Substitutions in a minibinder against a Parcubacteria protein

The target is a pyridoxamine 5'-phosphate oxidase N-terminal domain-containing protein from the Parcubacteria group.

Target sequence: MNNKSKEEALDFLMSQKGGVISTVSNNQPHSAYVFYDADEDFSVYFGTVIESNKHSNIQENNKVAFVVQTVNPPKTIQIRGEAFEVKDTEVLKNALANYVDIAKDQIKNSAPVTKIDAHGNLILYKIKPNWIKWSDFSGSGEGLVGTILLGDSR

Starting minibinder sequence: EEFLIEFLEEKADTFKEIMPPNSTLKIRFGDDTFTIKVERDPENPKRYRVSLYDSKGNLLKTQIVN

All structures and binding effects described here are computed from predicted complexes rather than measured.

The first step combines L4A and L25M. In the binder's helix, L4 grazes target L96, while L25, in its first strand, lies against target I116 and L122. The pair is expected to reduce affinity. The variant has no reliable pose, and either the shorter alanine or the more flexible methionine could loosen hydrophobic packing.

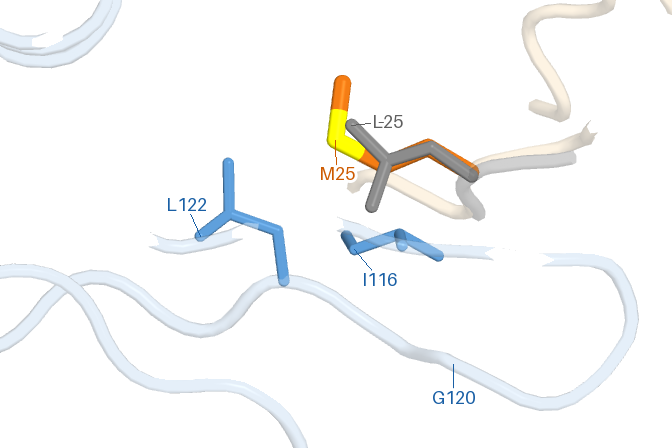
Binder L25M is shown with target I116, G120 and L122, with the old side chain gray, the new one orange and target residues blue. Only one of the repeated predictions is pictured each time, with dashes for its possible hydrogen bonds; the description keeps to bonds found in a majority of the models.

S23L and K26M both alter the strand, where S23 touches target A118, and K26 meets target N121 and forms backbone hydrogen bonds with target G120 and L122. By the model, this variant is much less likely to bind. Its placement is uncertain, and the contacts offer no clear explanation, since methionine could make the same backbone bonds.

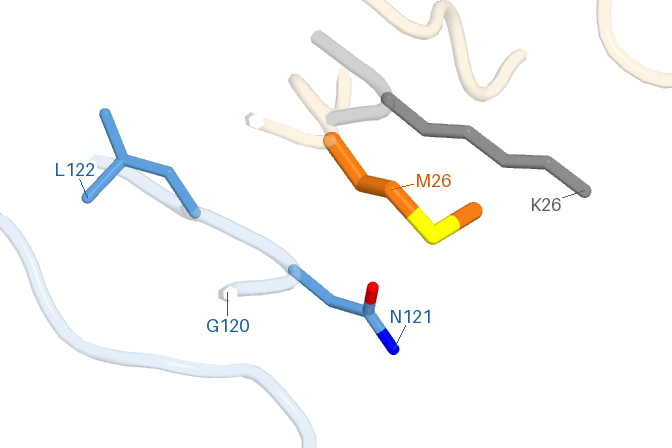
Binder K26M is shown with target G120, N121 and L122.

F7H and F29G replace a helix phenylalanine resting on target L96, A97 and V100 and a strand phenylalanine resting on target T89, L92 and K93. Together they are predicted to be strongly deleterious. No dependable complex emerges, plausibly because polar histidine and glycine, which has no side chain, cover this largely nonpolar surface poorly.

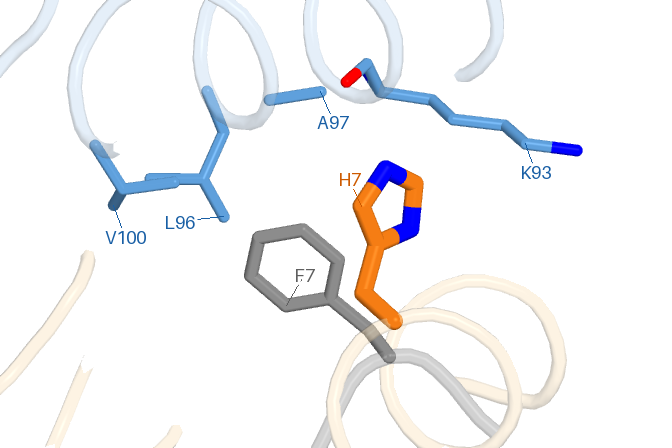
Binder F7H is shown with target K93, L96, A97 and V100.

The next step pairs F3M, at a helix position touching target K93, with M19R, at a loop position just reaching target I116. A large reduction in affinity is expected. The model cannot place the variant with confidence, but a charge beside the target's isoleucine is one possible cause.

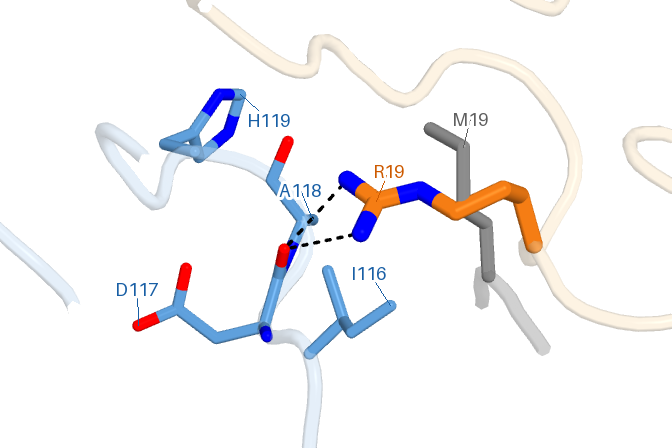
Binder M19R is shown with target I116, D117, A118 and H119.

L25R and F29L change the strand residues that contact target I116 and L122, and target T89, L92 and K93, respectively. The combination is predicted to be very harmful. Although no pose is trustworthy, arginine at position 25 would probably have to shed water among hydrophobic neighbours, and the smaller side chain at 29 may add to the cost.

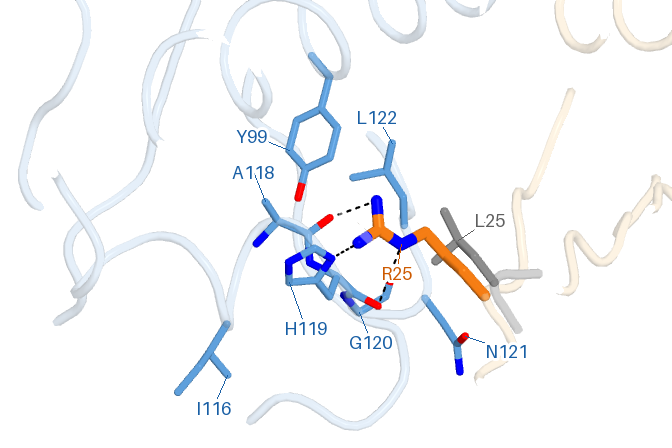
Binder L25R is shown with target residues including Y99, I116 and L122.

I18D alters a helix residue nestled among target V100, A103, K104, I107 and I116, and the accompanying K26N alters the strand beside target G120, N121 and L122. Binding becomes far less likely, by the model. The geometry is unresolved, but aspartate seems ill suited to this mostly hydrophobic pocket, and asparagine generally favors strands less than lysine does.

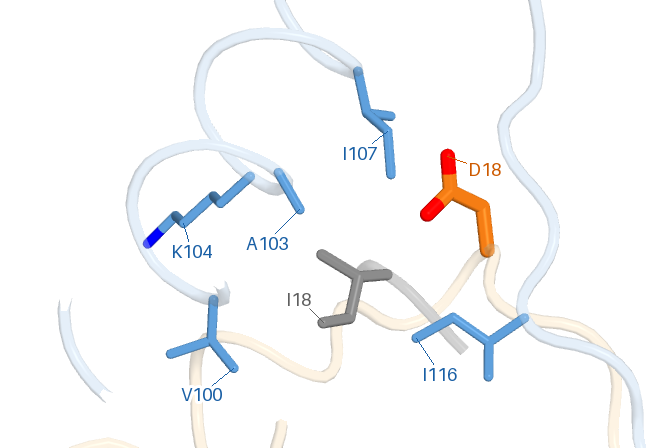
Binder I18D, overlaid on the parent pose, is shown with target V100, A103, K104, I107 and I116.

K11A and R28D replace basic residues: K11 in the helix forms a salt bridge with target D101, and R28 in the strand forms one with target E85 while touching I123. This step is predicted to be deleterious. It yields no convincing pose, and lost charge pairing or repulsion between aspartate and target E85 could be responsible.

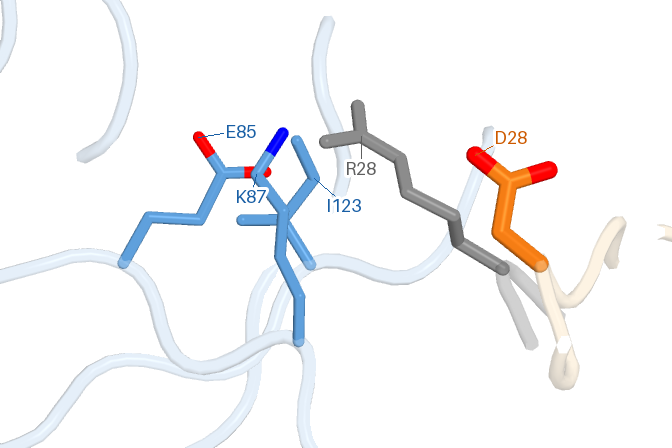
Binder R28D is shown with target E85, K87 and I123.

F7P and R28Y revisit the phenylalanine over target L96, A97 and V100 and the arginine beside target E85 and I123. They are expected to reduce affinity sharply. The new contacts cannot be established, though proline probably distorts the binder's helix as well as removing its aromatic packing.

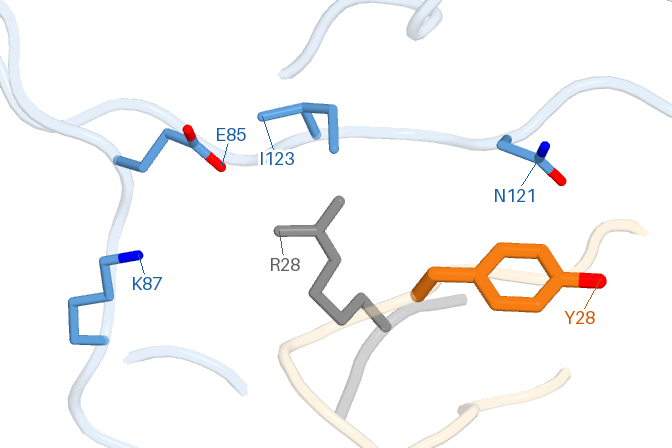
Binder R28Y is shown with target E85, K87, N121 and I123.

S23Y and K26Y place tyrosines where the strand meets target A118 and the stretch from G120 to L122. The predicted effect is neutral, so the starting design remains the parent sequence. Both tyrosines touch target H119, binder Y23 hydrogen bonds to the backbone of target H119 and G120, and position 26 keeps its backbone pairing. Binder D31 also gains a salt bridge with target K87. These gains may be offset as binder I18 and L25 leave target I116 and binder I27 leaves target L96.

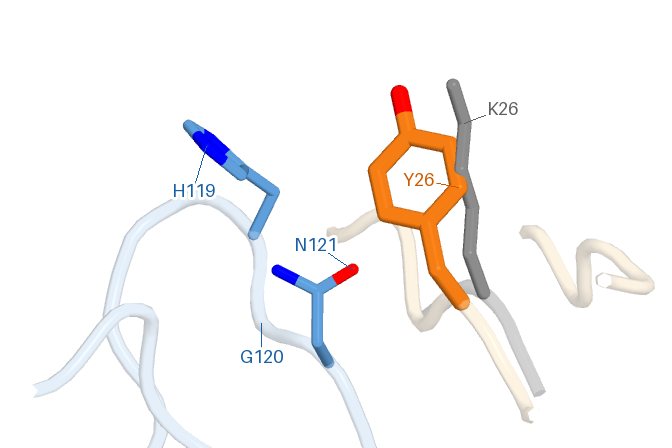
Binder K26Y is shown with target H119, G120 and N121.

F3Q and P20D change a helix residue against target K93 and a loop residue against target K115. They are predicted to be harmless but bring no advantage, and are not kept. Binder Q3 hydrogen bonds to target T89 and E90, and binder E6 pairs with target K93, while the aspartate only brushes target K115. Position 3 appears able to trade aromatic packing for polar contacts.

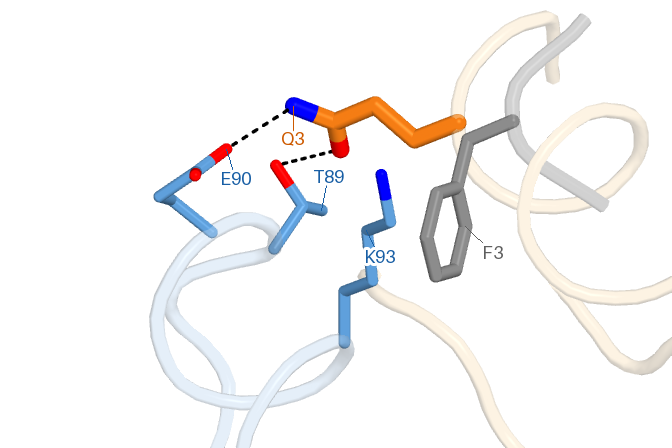
Binder F3Q is shown with target T89, E90 and K93.

K26R and F29R put arginines in the strand, replacing the lysine alongside target G120 to L122 and the phenylalanine on target T89, L92 and K93. This pair is expected to enhance affinity greatly, and the variant becomes the parent sequence. Binder R29 hydrogen bonds to target T89 and lies against K87 and L92, while binder R26 retains the backbone bond to target L122. Binder F3 and L4 now reach target T89, although binder R28 loses its salt bridge with target E85. Arginine may suit position 29 because its long stem covers the leucine while its tip bonds to a polar group, but K26R could share the credit.

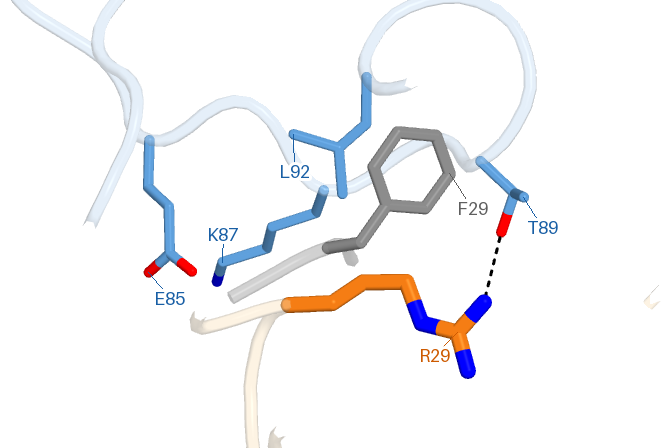
Binder F29R is shown in superposed designs with target E85, K87, T89 and L92.

From this parent sequence, F15S changes a helix residue touching target V100, and R29N shortens the side chain reaching target K87, T89 and L92. The model makes binding much less likely. No pose is well supported; serine presumably gives up hydrophobic packing, and asparagine may be too short to replace arginine.

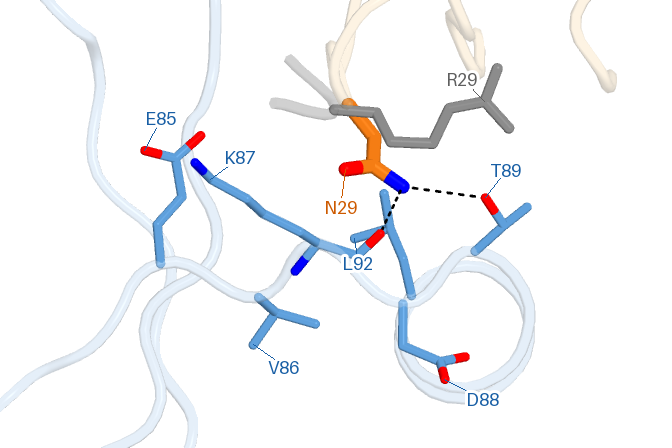
Binder R29N is shown with target residues including K87, T89 and L92.

K11E and E17D act on the helix, where K11 lies over target A97 and V100 and pairs with D101, and E17 pairs with target K104. The result is predicted to be severely deleterious. With the binder's position in doubt, the likely reading is that glutamate repels target D101, while the shorter aspartate may reach target K104 less easily.

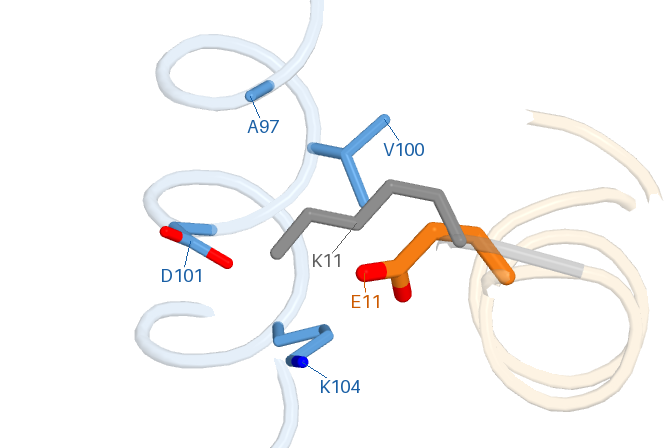
Binder K11E is shown with target A97, V100, D101 and K104.

Near the binder's N-terminus, E1L replaces a residue skimming target T89, and F3L one contacting target T89, E90 and K93. Affinity is expected to stay about the same, and the parent sequence stands. Binder L1 makes no lasting contact, while L3 still meets target T89 and E90, again suggesting that the ring is dispensable.

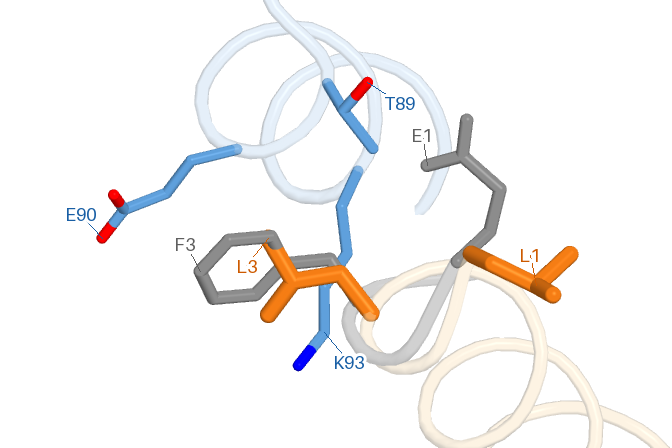
Binder E1L and F3L are shown with target T89, E90 and K93.

I18L reshapes the side chain among target V100, A103, K104, I107 and I116, while R29F removes the arginine bonded to target T89. These substitutions are predicted to be very harmful. Binder L18 retains only target A103 and I107, and binder F29 resumes its earlier packing without a hydrogen bond. Binder F3 and L4 also withdraw from target T89. Both a poorer fit in the pocket and the loss of arginine probably contribute.

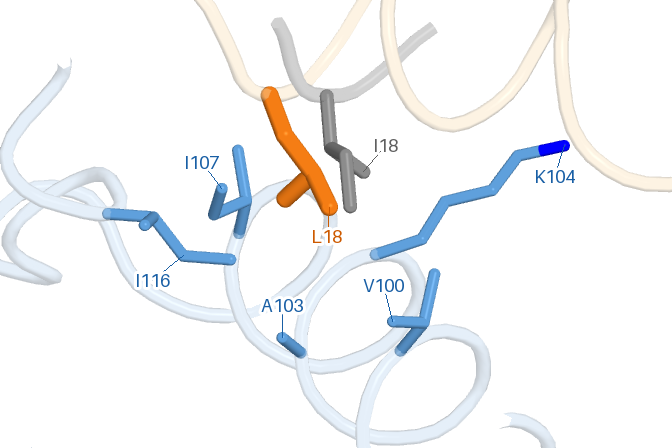
Binder I18L is shown with target V100, A103, K104, I107 and I116.

T24Y enlarges a strand residue in marginal contact with target A118 and H119, and G30Q replaces a loop glycine whose backbone bonds to target E85. Affinity is expected to fall steeply. Binder Y24 bonds to the backbone of target H119, and Q30 to that of target K87, but the binder's helix loses contacts with target T89 and E90 and the salt bridge from its E10 to target K93. The added bulk may shift the binder at the helix's expense.

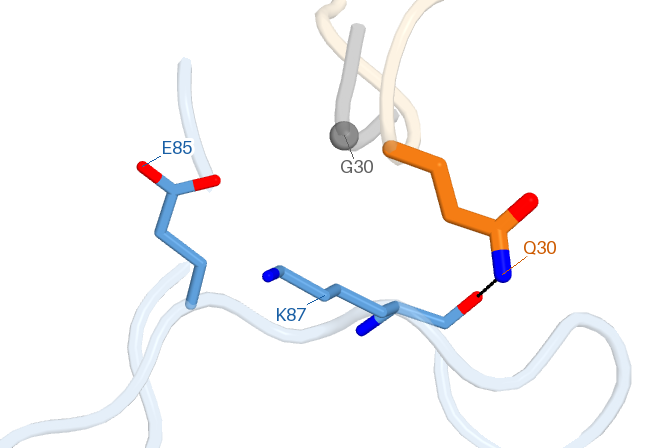
Binder G30Q is shown with target E85 and K87.

F3N and F15L replace helix phenylalanines, the first against target T89, E90 and K93 and the second against target V100. The pair is predicted to be strongly beneficial and is carried into the parent sequence. Binder N3 keeps those neighbours and adds a hydrogen bond to target T89, whereas L15 scarcely reaches target V100. Elsewhere, binder L4 meets target L92, binder F7 regains target V100, and binder R29 bonds to the backbone of target K87. Smaller side chains may let the helix settle better, although neither substitution is tested alone.

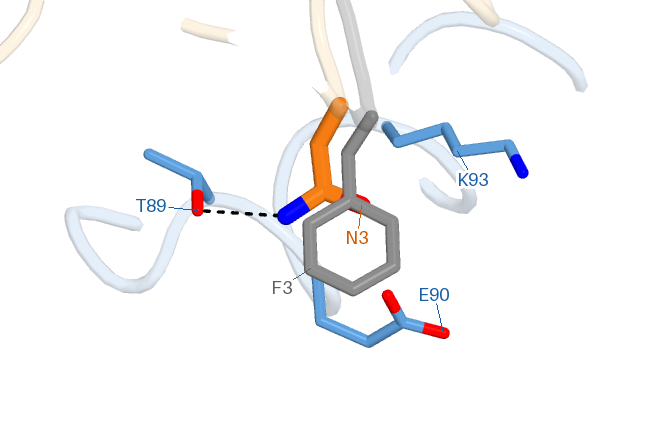
Binder F3N is shown with target T89, E90 and K93.

N3L and R29F make hydrophobic the residues that hydrogen bond to target T89 and K87, respectively. This variant is far less likely to bind, by the model. Both new side chains still contact the target, but those bonds disappear, as does the bond from binder G30 to target E85. Binder R28 regains its salt bridge with target E85 yet approaches the like charge of target K87. Packing alone seems a poor replacement for this polar network.

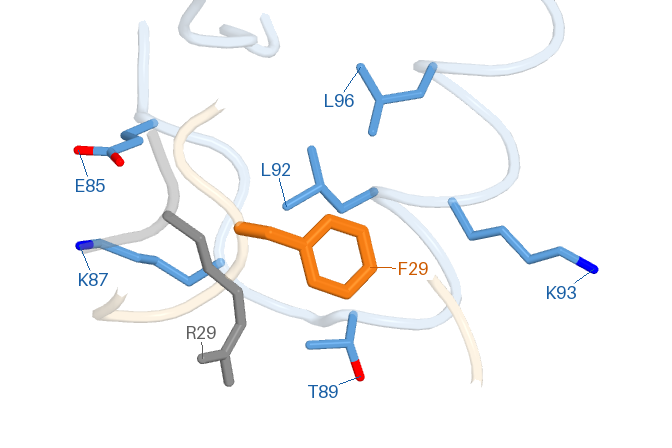
Binder R29F is shown with target residues including K87, T89, L92 and K93.

K11L and L25W replace the helix lysine paired with target D101 and the strand leucine against target I116 and L122. They are predicted to be highly deleterious. No credible pose results, but leucine cannot form the salt bridge, and tryptophan may be too large for its site.

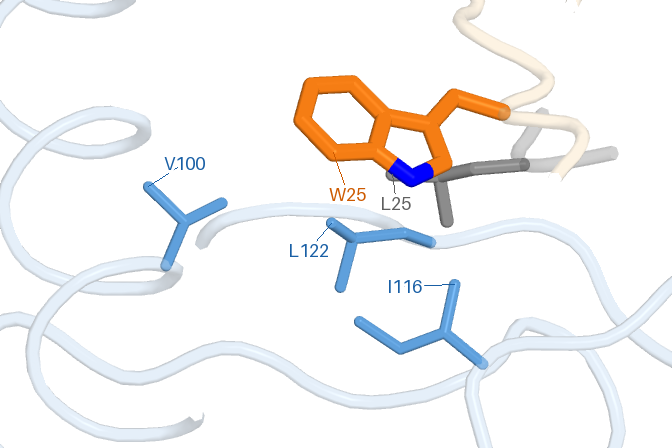
Binder L25W, overlaid on the parent pose, is shown with target V100, I116 and L122.

The best design overall carries F3N, F15L, K26R and F29R. Its interface is confidently predicted, and it is expected to have much higher affinity than the starting design.

Final sequence: EENLIEFLEEKADTLKEIMPPNSTLRIRRGDDTFTIKVERDPENPKRYRVSLYDSKGNLLKTQIVN

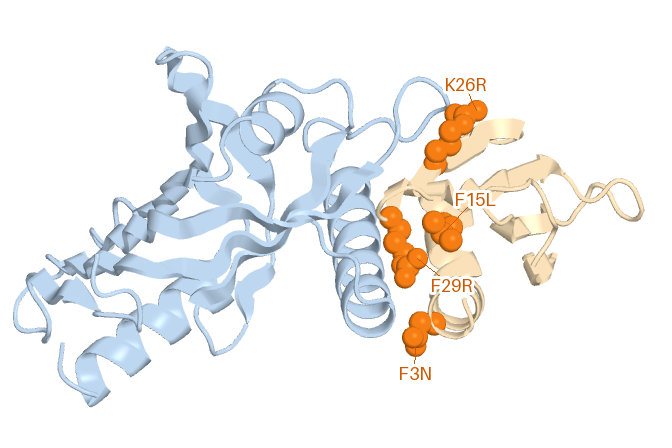
The final complex is shown with the target pale blue, the binder pale orange and the side chains that differ from the start as orange spheres.

The predictions favor a binder with a hydrophobic centre and polar edges. At the centre, binder F7 covers target L96, A97 and V100, binder I18 fills the pocket around target A103, I107 and I116, and binder L25 meets target I116 and L122. The strand pairs its backbone with target L122 through binder R26 and R28. Along the helix, charges are complementary: binder K11 faces target D101, binder E17 faces target K104, and binder E6 and E10 face target K93. Near target K87 and T89, the model prefers hydrogen-bonding side chains, asparagine at binder position 3 and arginine at 29, whose gains come together with L15 and R26, respectively.

Because every step changes a pair of residues, the cautions are inferences. The predictions disfavor charging or reshaping binder positions 18 and 25, replacing F7 with histidine or proline, removing the positive charge at 11, giving up R29, and enlarging 24 and 30 together. They also give little reason to pursue the salt bridge between binder R28 and target E85, which returns in several poorer variants and is absent from the best design.